User: The target is inosine-5'-monophosphate dehydrogenase from Chloroflexota, possibly a single domain of it.

Target sequence: MERKPKPYTVAEIMTSPVVTVPPDMPVEDALHLMVQKGISSVVVEPEGPHGTWGIMTKRDILKKVVAADRPLKGLKVRDLMSAPLITVSPDTTIRQCSIIMLDANIRRAVVMQDGKPVGIVSDTDIFQAVEERGWGPD

Starting minibinder: SLSEEERREKYDALTEAIFEKFLRRNGASSFSPESLRLLRYVIADVIAEIFSSFSDEQLEAFVNWFKSSDDGLADFDDFLDFDFDEDDQ

The predicted pose of the binder on its target:
Amino acid sequence: MERKPKPYTVAEIMTSPVVTVPPDMPVEDALHLMVQKGISSVVVEPEGPHGTWGIMTKRDILKKVVAADRPLKGLKVRDLMSAPLITVSPDTTIRQCSIIMLDANIRRAVVMQDGKPVGIVSDTDIFQAVEERGWGPD
Amino acid sequence: SLSEEERREKYDALTEAIFEKFLRRNGASSFSPESLRLLRYVIADVIAEIFSSFSDEQLEAFVNWFKSSDDGLADFDDFLDFDFDEDDQ
């Protein structure tokens, strides 16, 4: 006798572990790290006890440095990041996560557990998961 | 219609044009040589991502428009504002 099917959650599709960086990291160093690790985004640590988590992406570099015609020297990750983060829990279903991301007009949600980032889910991750297995139960 | 090789060539042309325009305004002294190489790689990666959903006709039109632009970086920044307003993280 089987129980109800379990929800299809972001924990099952998220990318982990998350690479985090301090907000005062030079953008040039973050660039090296992102290319070295083959990742498109880094999660940015809060600055002090009242700070918030953020995220910086390769798209942020293209738009906020290259297209905006800014010199890179002297820029810190905090200068380019998006903050505060829009986050979900590991138990959030992929359907609910897609609704949150659509409502917030974001391409990536950071998965938080116990106040720490444990994964990242992109719109592409959800699309691929739905194509393979569907949305699953609510 | 464009082959995959032809599409890649257009992405490379955009990447090169964007990178060269940026360097002309900022100069190599703003970066280490390794950082310049990695920046060019990031531009290429994001260009491929952004334009992968464009039809052949849309891509060709954009490339031609960008090449004819008097202030290509500013025009590209305006284009990204439309795209990023929908996708701002």
């Amino acid at each position: 006798m089987e129980r109800k099917p379990k929800p299809y959650t972001v924990a099952e599709i998220m990318t982990s572990p998350v690479v985090t960086v301090p907000p005062d990291m030079p953008v040039e160093d973050a660039l090296h790290l992102m290319v070295q690790k083959g990742i498109s985004s880094v999660v940015v640590e809060p600055e002090g006890p009242h700070g918030t988590w953020g995220i910086m992406t390769k798209r942020d570099i293209l738009k906020k440095v290259v297209a905006a015609d800014r010199p890179l020297k002297g820029l810190k990750v905090r200068d380019l990041m998006s903050a505060p983060l829009i986050t979900v829990s590991p138990d959030t279903t992929i359907r609910q996560c897609s609704i949150i991301m659509l409502d917030a007009n974001i391409r990536r949600a950071v998965v938080m557990q116990d106040g720490k980032p444990v994964g990242i889910v992109s719109d592409t991750d959800i699309f691929q998961a739905v194509e393979e297995r569907g949305w699953g139960p609510d | 219609s464009l082959s995959e090789e032809e599409r890649r060539e257009k992405y490379d042309a955009l990447t090169e044009a964007i990178f060269e325009k940026f360097l002309r305004r900022n100069g190599a002294s703003s970066f280490s040589p390794e950082s310049l190489r990695l920046l060019r790689y990031v531009i290429a990666d994001v260009i491929a991502e952004i334009f992968s959903s464009f039809s052949d006709e849309q891509l060709e039109a954009f490339v031609n428009w960008f090449k004819s632009s008097d202030d290509g970086l500013a025009d590209f920044d305006d284009f990204l504002d439309f795209d990023f307003d929908e996708d701002d993280q």

All structures and binding effects discussed here are computer predictions, not measurements.

What does Arg25His do to the binder?

Reply: Predicted binding is stronger. Arg25, in the binder's first helix, forms a salt bridge with Asp69 in a target loop. Histidine stays against that aspartate and hydrogen-bonds to it instead, which suggests that a compact polar partner serves better here than a long, charged one. Elsewhere, the backbone of binder Asp77 gains a hydrogen bond to the target's Lys63. This variant becomes the template.

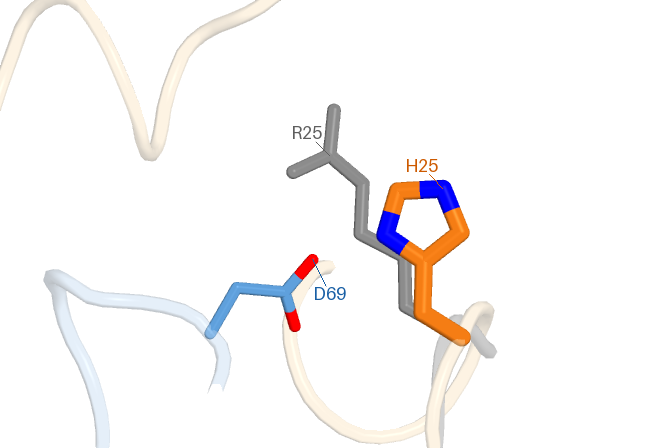
Arg25His beside target Asp69, with the old side chain in gray, the new one in orange and target residues in blue. These views use one predicted model apiece and draw its polar contacts as dashes; some don't hold up in repeat predictions, and the text doesn't count them.

User: What about Phe22Leu, in the same helix?

Reply: It ranks far lower, so the template keeps Phe22. The ring rests against the target's Val65, Val66, Asp69 and Arg70, where a helix runs into a loop. With leucine, the binder cannot be placed reliably on the target. A smaller, branched side chain probably cannot cover this patch as a flat ring does.

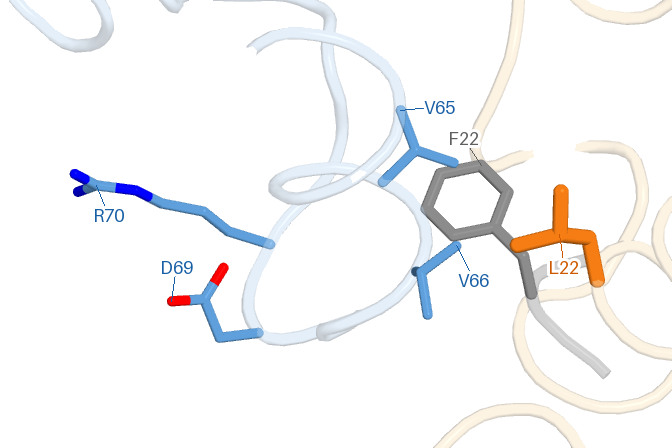
Phe22Leu with target Val65, Val66, Asp69 and Arg70.

User: How does Glu49Tyr + Leu80Phe + Phe84Leu fare?

Reply: Predicted binding is much weaker, and none of these is kept. Glu49, in the binder's second helix, pairs with the target's Arg59 and Arg107. In its fourth helix, Leu80 contacts target Leu62 and Lys63, and Phe84 contacts Arg59 and Lys63. The variant has no dependable bound structure. Losing the negative charge and reshaping the hydrophobic surface could both hurt, but their effects cannot be separated.

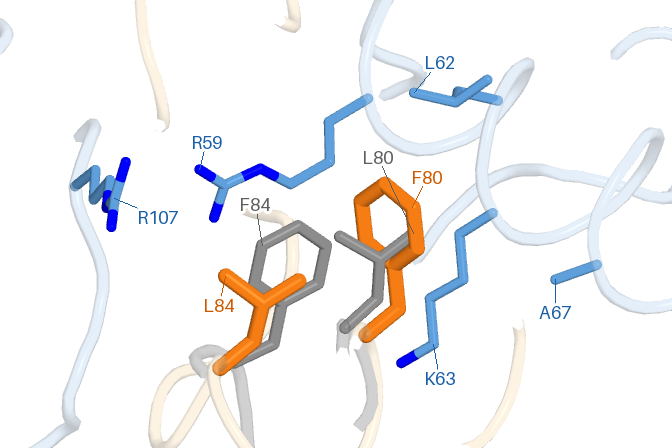
Leu80Phe and Phe84Leu with target Arg59, Leu62, Lys63, Ala67 and Arg107.

User: And Leu73Ala?

Reply: This ranks far below the template, which stays. Leu73, in the fourth helix, leans on the target's Asp69, and with alanine the modelled complex becomes uncertain. That modest contact hardly explains so large a drop, so the leucine may also support the binder's own fold.

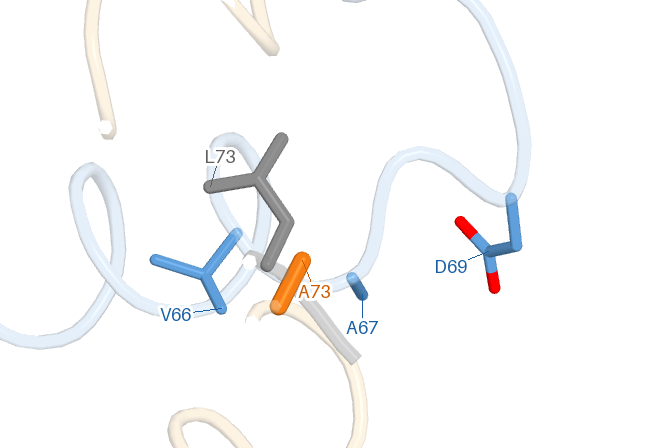
Leu73Ala with target Val66, Ala67 and Asp69.

User: What happens with Leu39Phe?

Reply: Predicted binding weakens, and Leu39 is retained. From the second helix, the leucine touches the target's Val66, whereas phenylalanine reaches Leu72 instead. Binder Phe22 also loses contact with target Val65, Asp69 and Arg70. The added bulk seems to disturb the neighboring ring's fit, at a cost the new contact does not repay.

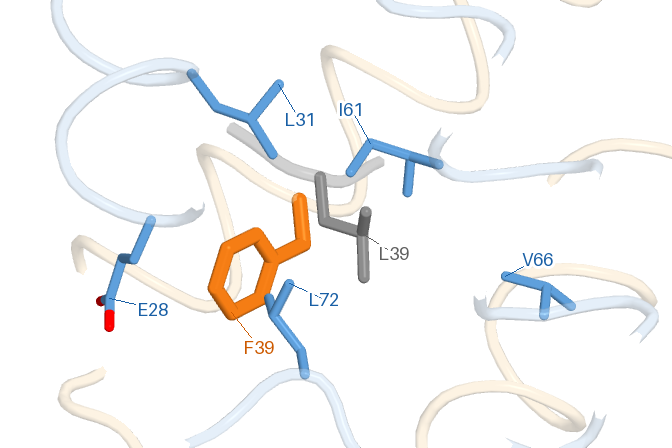
Leu39Phe with target Glu28, Leu31, Ile61, Val66 and Leu72.

User: What is the effect of Leu80Arg?

Reply: The variant ranks much lower and is dropped. Leu80 lies against the target's Leu62 and Lys63, and the arginine version yields no trustworthy binding arrangement. A likely reason is that it puts a positive charge on a hydrophobic contact, right beside a positively charged lysine.

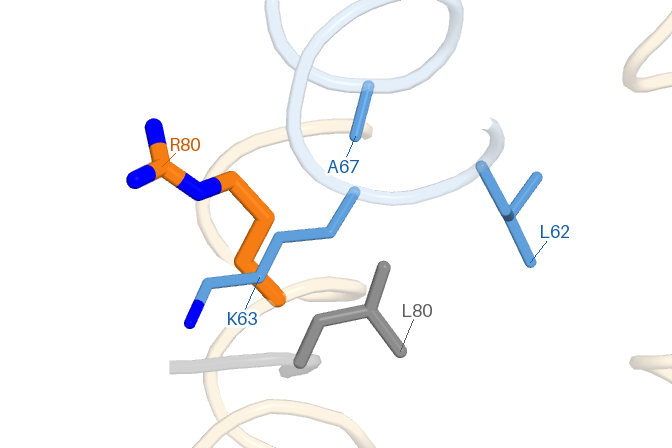
Leu80Arg with target Leu62, Lys63 and Ala67.

User: Does Asp88Ala change anything?

Reply: Predicted binding is about the same, so the template stands. Position 88 is in the binder's C-terminal tail, and neither aspartate nor alanine makes lasting contact with the target in this comparison. That fits the lack of effect from removing the charge.

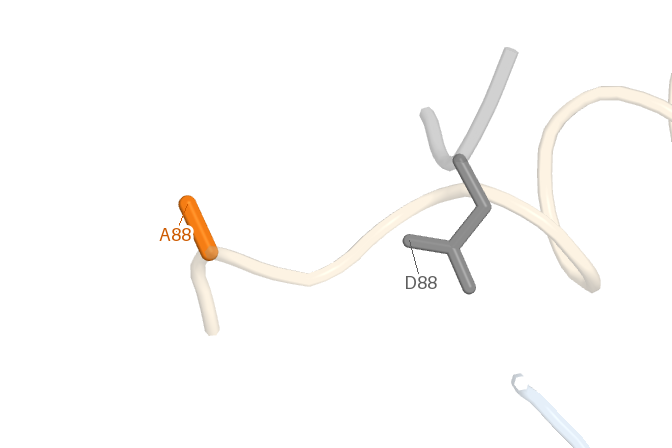
Asp88Ala, with the old binder laid onto the new pose and no target residue close enough to draw.

User: How about Asn26Gln?

Reply: Predicted binding is much stronger. Asn26, in the first helix, hydrogen-bonds to the target's Asp69. Glutamine keeps that bond, adds one to the backbone of Asp69 and touches Pro71, although binder Phe22 loses contact with target Arg70. The extra methylene apparently lets the same amide group reach farther along the loop. The template now carries His25 and Gln26.

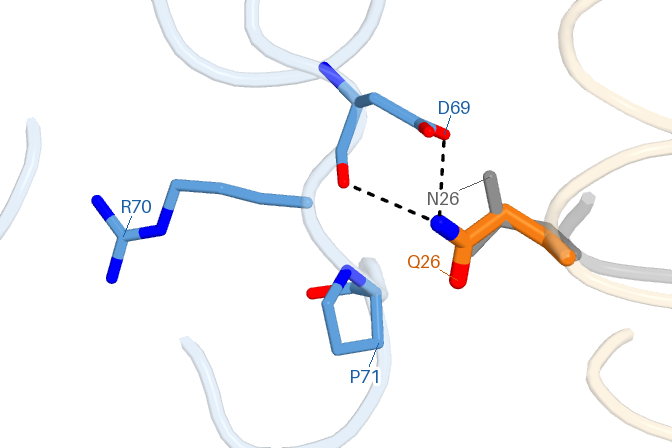
Asn26Gln with target Asp69, Arg70 and Pro71.

User: What does Val42Ala do?

Reply: It ranks far lower than the new template and is set aside. Val42, midway along the second helix, fits against the target's Leu31, Lys58 and Ile61. Alanine reaches only Lys58. Removing valine's methyl groups probably leaves a gap over the hydrophobic residues at the center of the site.

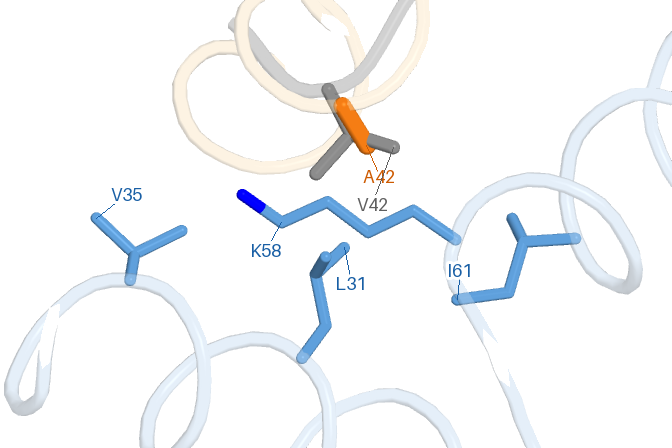
Val42Ala with target Leu31, Val35, Lys58 and Ile61.

User: Back at position 73, what about Leu73Phe?

Reply: Predicted binding is far weaker, so leucine stays. The ring contacts the target's Val66 in place of Asp69. That hydrophobic pairing looks reasonable and does not itself explain the loss. Since alanine also ranks far lower, the position seems to need a side chain of intermediate size.

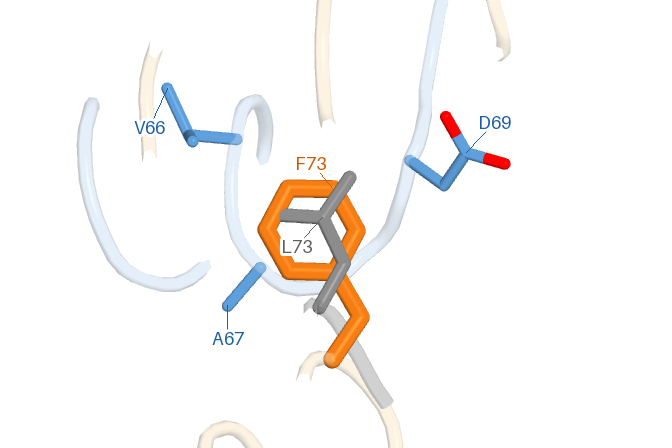
Leu73Phe with target Val66, Ala67 and Asp69.

User: And Leu38Ile?

Reply: The ranking hardly moves, and the template is unchanged. Leu38, in the second helix, lies across Leu31, His32 and Val35 of a target helix. Isoleucine keeps Leu31 and His32 but misses Val35. Binder Gln26 also loses target Pro71, and binder Val42 loses Leu31. A similar hydrophobic side chain appears adequate despite these shifts.

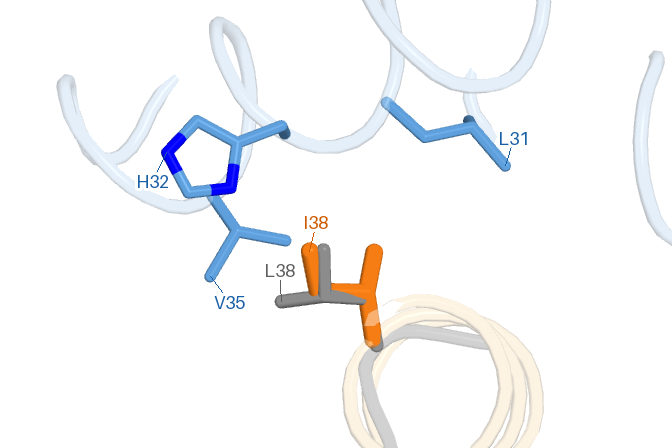
Leu38Ile with target Leu31, His32 and Val35.

User: What comes of Asp81Glu?

Reply: There is no clear change in predicted binding, and Asp81 remains. From the fourth helix it forms a salt bridge with the target's Lys63, while the longer glutamate finds no consistent partner. The bridge may add little, perhaps because binder Asp77 also lies near that lysine.

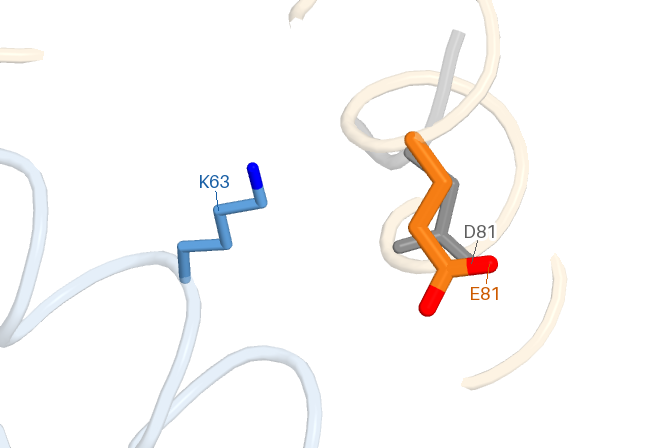
Asp81Glu with target Lys63.

User: How does Ser35Lys compare?

Reply: It ranks much lower and is not adopted. Ser35, early in the second helix, hydrogen-bonds to the target's Glu28. Lysine lies against that glutamate and forms a salt bridge, but binder Gln26 loses both Pro71 and its bond to the Asp69 backbone, and binder Leu38 loses target Leu31. The long side chain may shift the binder enough to spoil more valuable contacts.

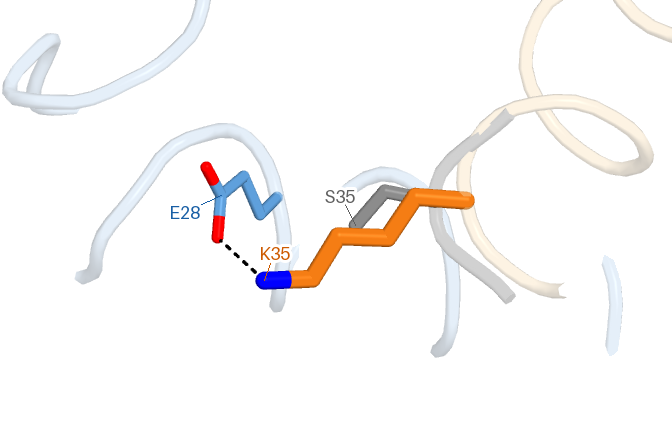
Ser35Lys with target Glu28.

User: What about Leu73Met + Asp77Glu + Phe84Met, all in the fourth helix?

Reply: Together they rank level with the template, which is kept. Met73 contacts the target's Ala67 instead of Asp69. Glu77 gives up the salt bridge and backbone hydrogen bond to Lys63, keeping Ala67 and adding Ala68. Met84 leaves Arg59 and only grazes Asn105. Methionine's resemblance to leucine in size may make it acceptable at 73, though gains and losses could be cancelling here.

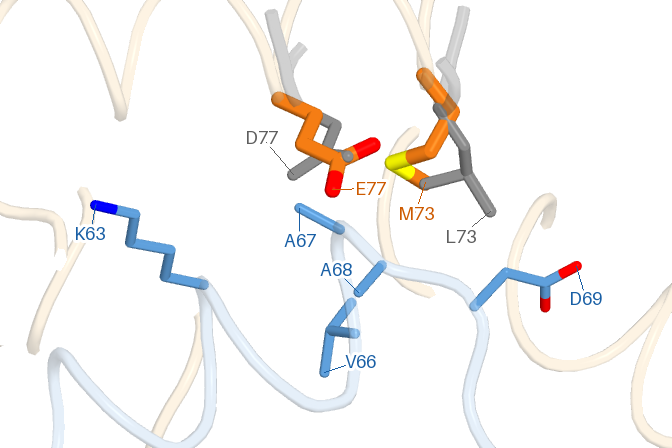
Asp77Glu and Leu73Met with target Lys63, Val66, Ala67, Ala68 and Asp69.

User: And Gln26Glu + Ile43Leu + Asp87Glu?

Reply: Predicted binding is much weaker, so all are discarded. Glu26 loses glutamine's hydrogen bonds and its Pro71 contact, and just brushes the target's Asp69. In the second helix, Leu43 keeps target Leu62 but loses Val66. In the tail, Asp87 skims target Asn105 and Ile106, and glutamate skims only Asn105.

Binder Gly27 and Ser30 make new contacts with the target's Asp69 to Leu72 loop, but Phe22 loses Val65 and Asp69, and Val42 loses Ile61. Replacing a hydrogen-bond donor with a negative charge beside Asp69 is a plausible cause, although this variant does not isolate it.

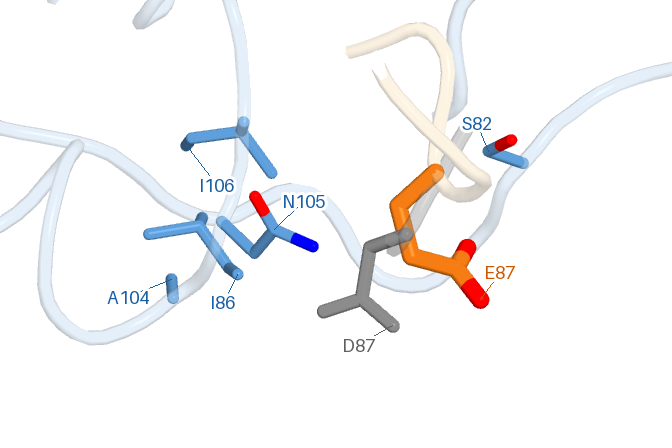
Asp87Glu with target Ser82, Ile86, Ala104, Asn105 and Ile106.

User: What does Phe22Tyr + Ser35Thr + Ser53Phe do?

Reply: This variant ranks higher and becomes the template. Tyr22 keeps the ring's contacts with the target's Val65, Val66 and Asp69, and adds hydrogen bonds to the backbone of Arg70 and Leu72, as its hydroxyl allows. Thr35 preserves the hydrogen bond to target Glu28 and also nestles against it. Position 53, in a binder loop, has no persistent target contact before or after, and Gln26 loses target Pro71. The new contacts at 22 and 35 could explain the gain, but no mutation can be credited alone.

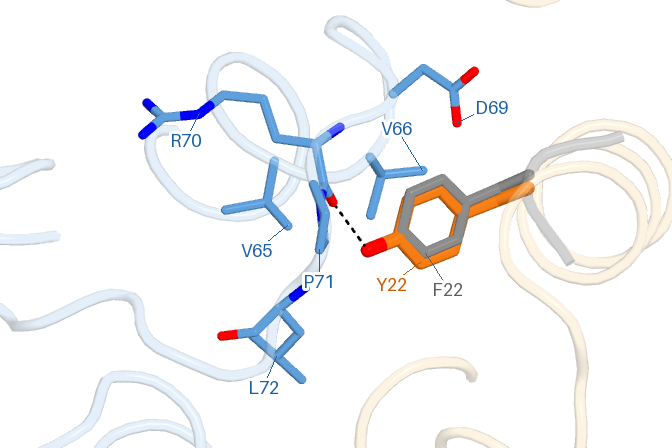
Phe22Tyr with target Val65, Val66, Asp69, Arg70, Pro71 and Leu72.

User: How about Leu38Phe?

Reply: Predicted binding is essentially unchanged, so Leu38 stays. Phenylalanine covers the same target residues, Leu31, His32 and Val35, and extends to Gln36. Taken with the isoleucine result, this suggests the spot accepts several hydrophobic shapes without rewarding extra size.

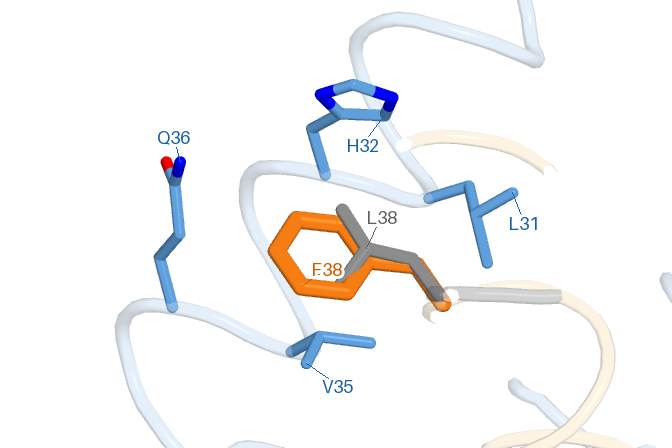
Leu38Phe with target Leu31, His32, Val35 and Gln36.

User: And Ser3Thr + Lys10Gln + Ala17Ile?

Reply: It ranks about the same, and the template holds. Position 3 is in the binder's N-terminal loop, and 10 and 17 are in its first helix. None engages the target consistently before or after, which fits the neutral result, although binder Val42 loses contact with target Ile61.

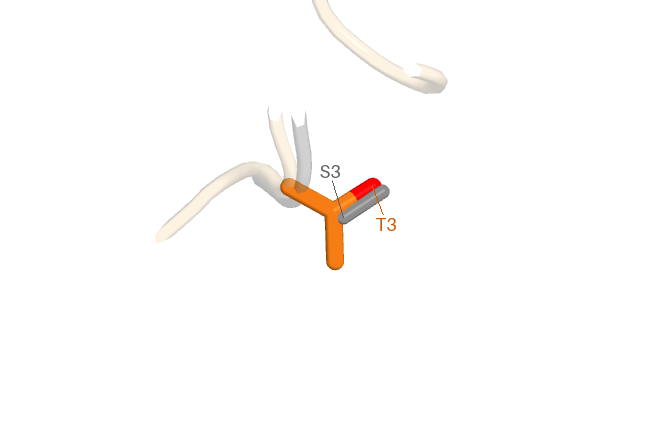
Ser3Thr, with no target residue close enough to draw.

User: Which design is best overall?

Reply: The one carrying Phe22Tyr + Arg25His + Asn26Gln + Ser35Thr + Ser53Phe. It ranks far above the starting binder, and its interface is predicted with confidence.

Final sequence: SLSEEERREKYDALTEAIFEKYLRHQGASSFSPETLRLLRYVIADVIAEIFSFFSDEQLEAFVNWFKSSDDGLADFDDFLDFDFDEDDQ

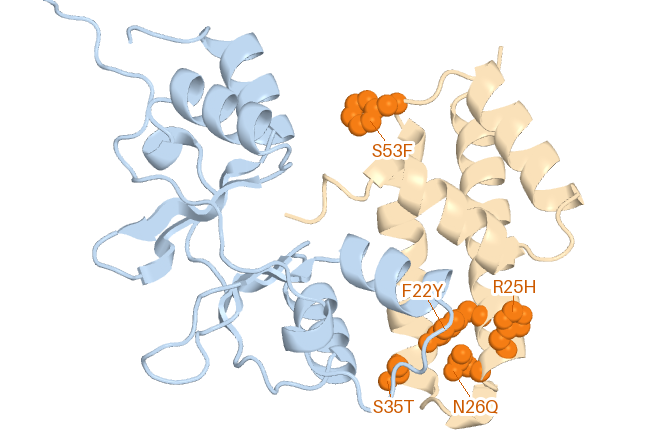
The whole final complex, with the target in pale blue, the binder in pale orange and side chains that differ from the start as orange spheres.

User: What does this target want from a binder?

Reply: The predictions favor hydrogen-bonding partners for the target's Asp69 to Leu72 loop: histidine at binder position 25, glutamine at 26 and an aromatic ring at 22, which is tyrosine in the best design. Opposite the target's Glu28, they favor a small hydroxyl side chain at 35.

They also favor close-fitting aliphatic residues over the target's Leu31, Ile61, Leu62, Lys63 and Val66, notably binder Leu39, Val42 and Leu80, along with a leucine-sized residue at 73. Binder Ile43, Val46 and Phe76 complete this surface in the model, while Asp45 and Glu49 pair with the target's Lys58, Arg59 and Arg107, though none of these is varied alone. Position 38 tolerates different hydrophobic shapes, and the mutations at 81 and 88 matter little.

The predictions argue against leucine at 22, alanine at 42 or 73, phenylalanine at 39 or 73, a long positive side chain at 35 or 80 and, less certainly, an acid at 26. They favor preserving the surrounding fit over adding a salt bridge or hydrophobic contact that disturbs it.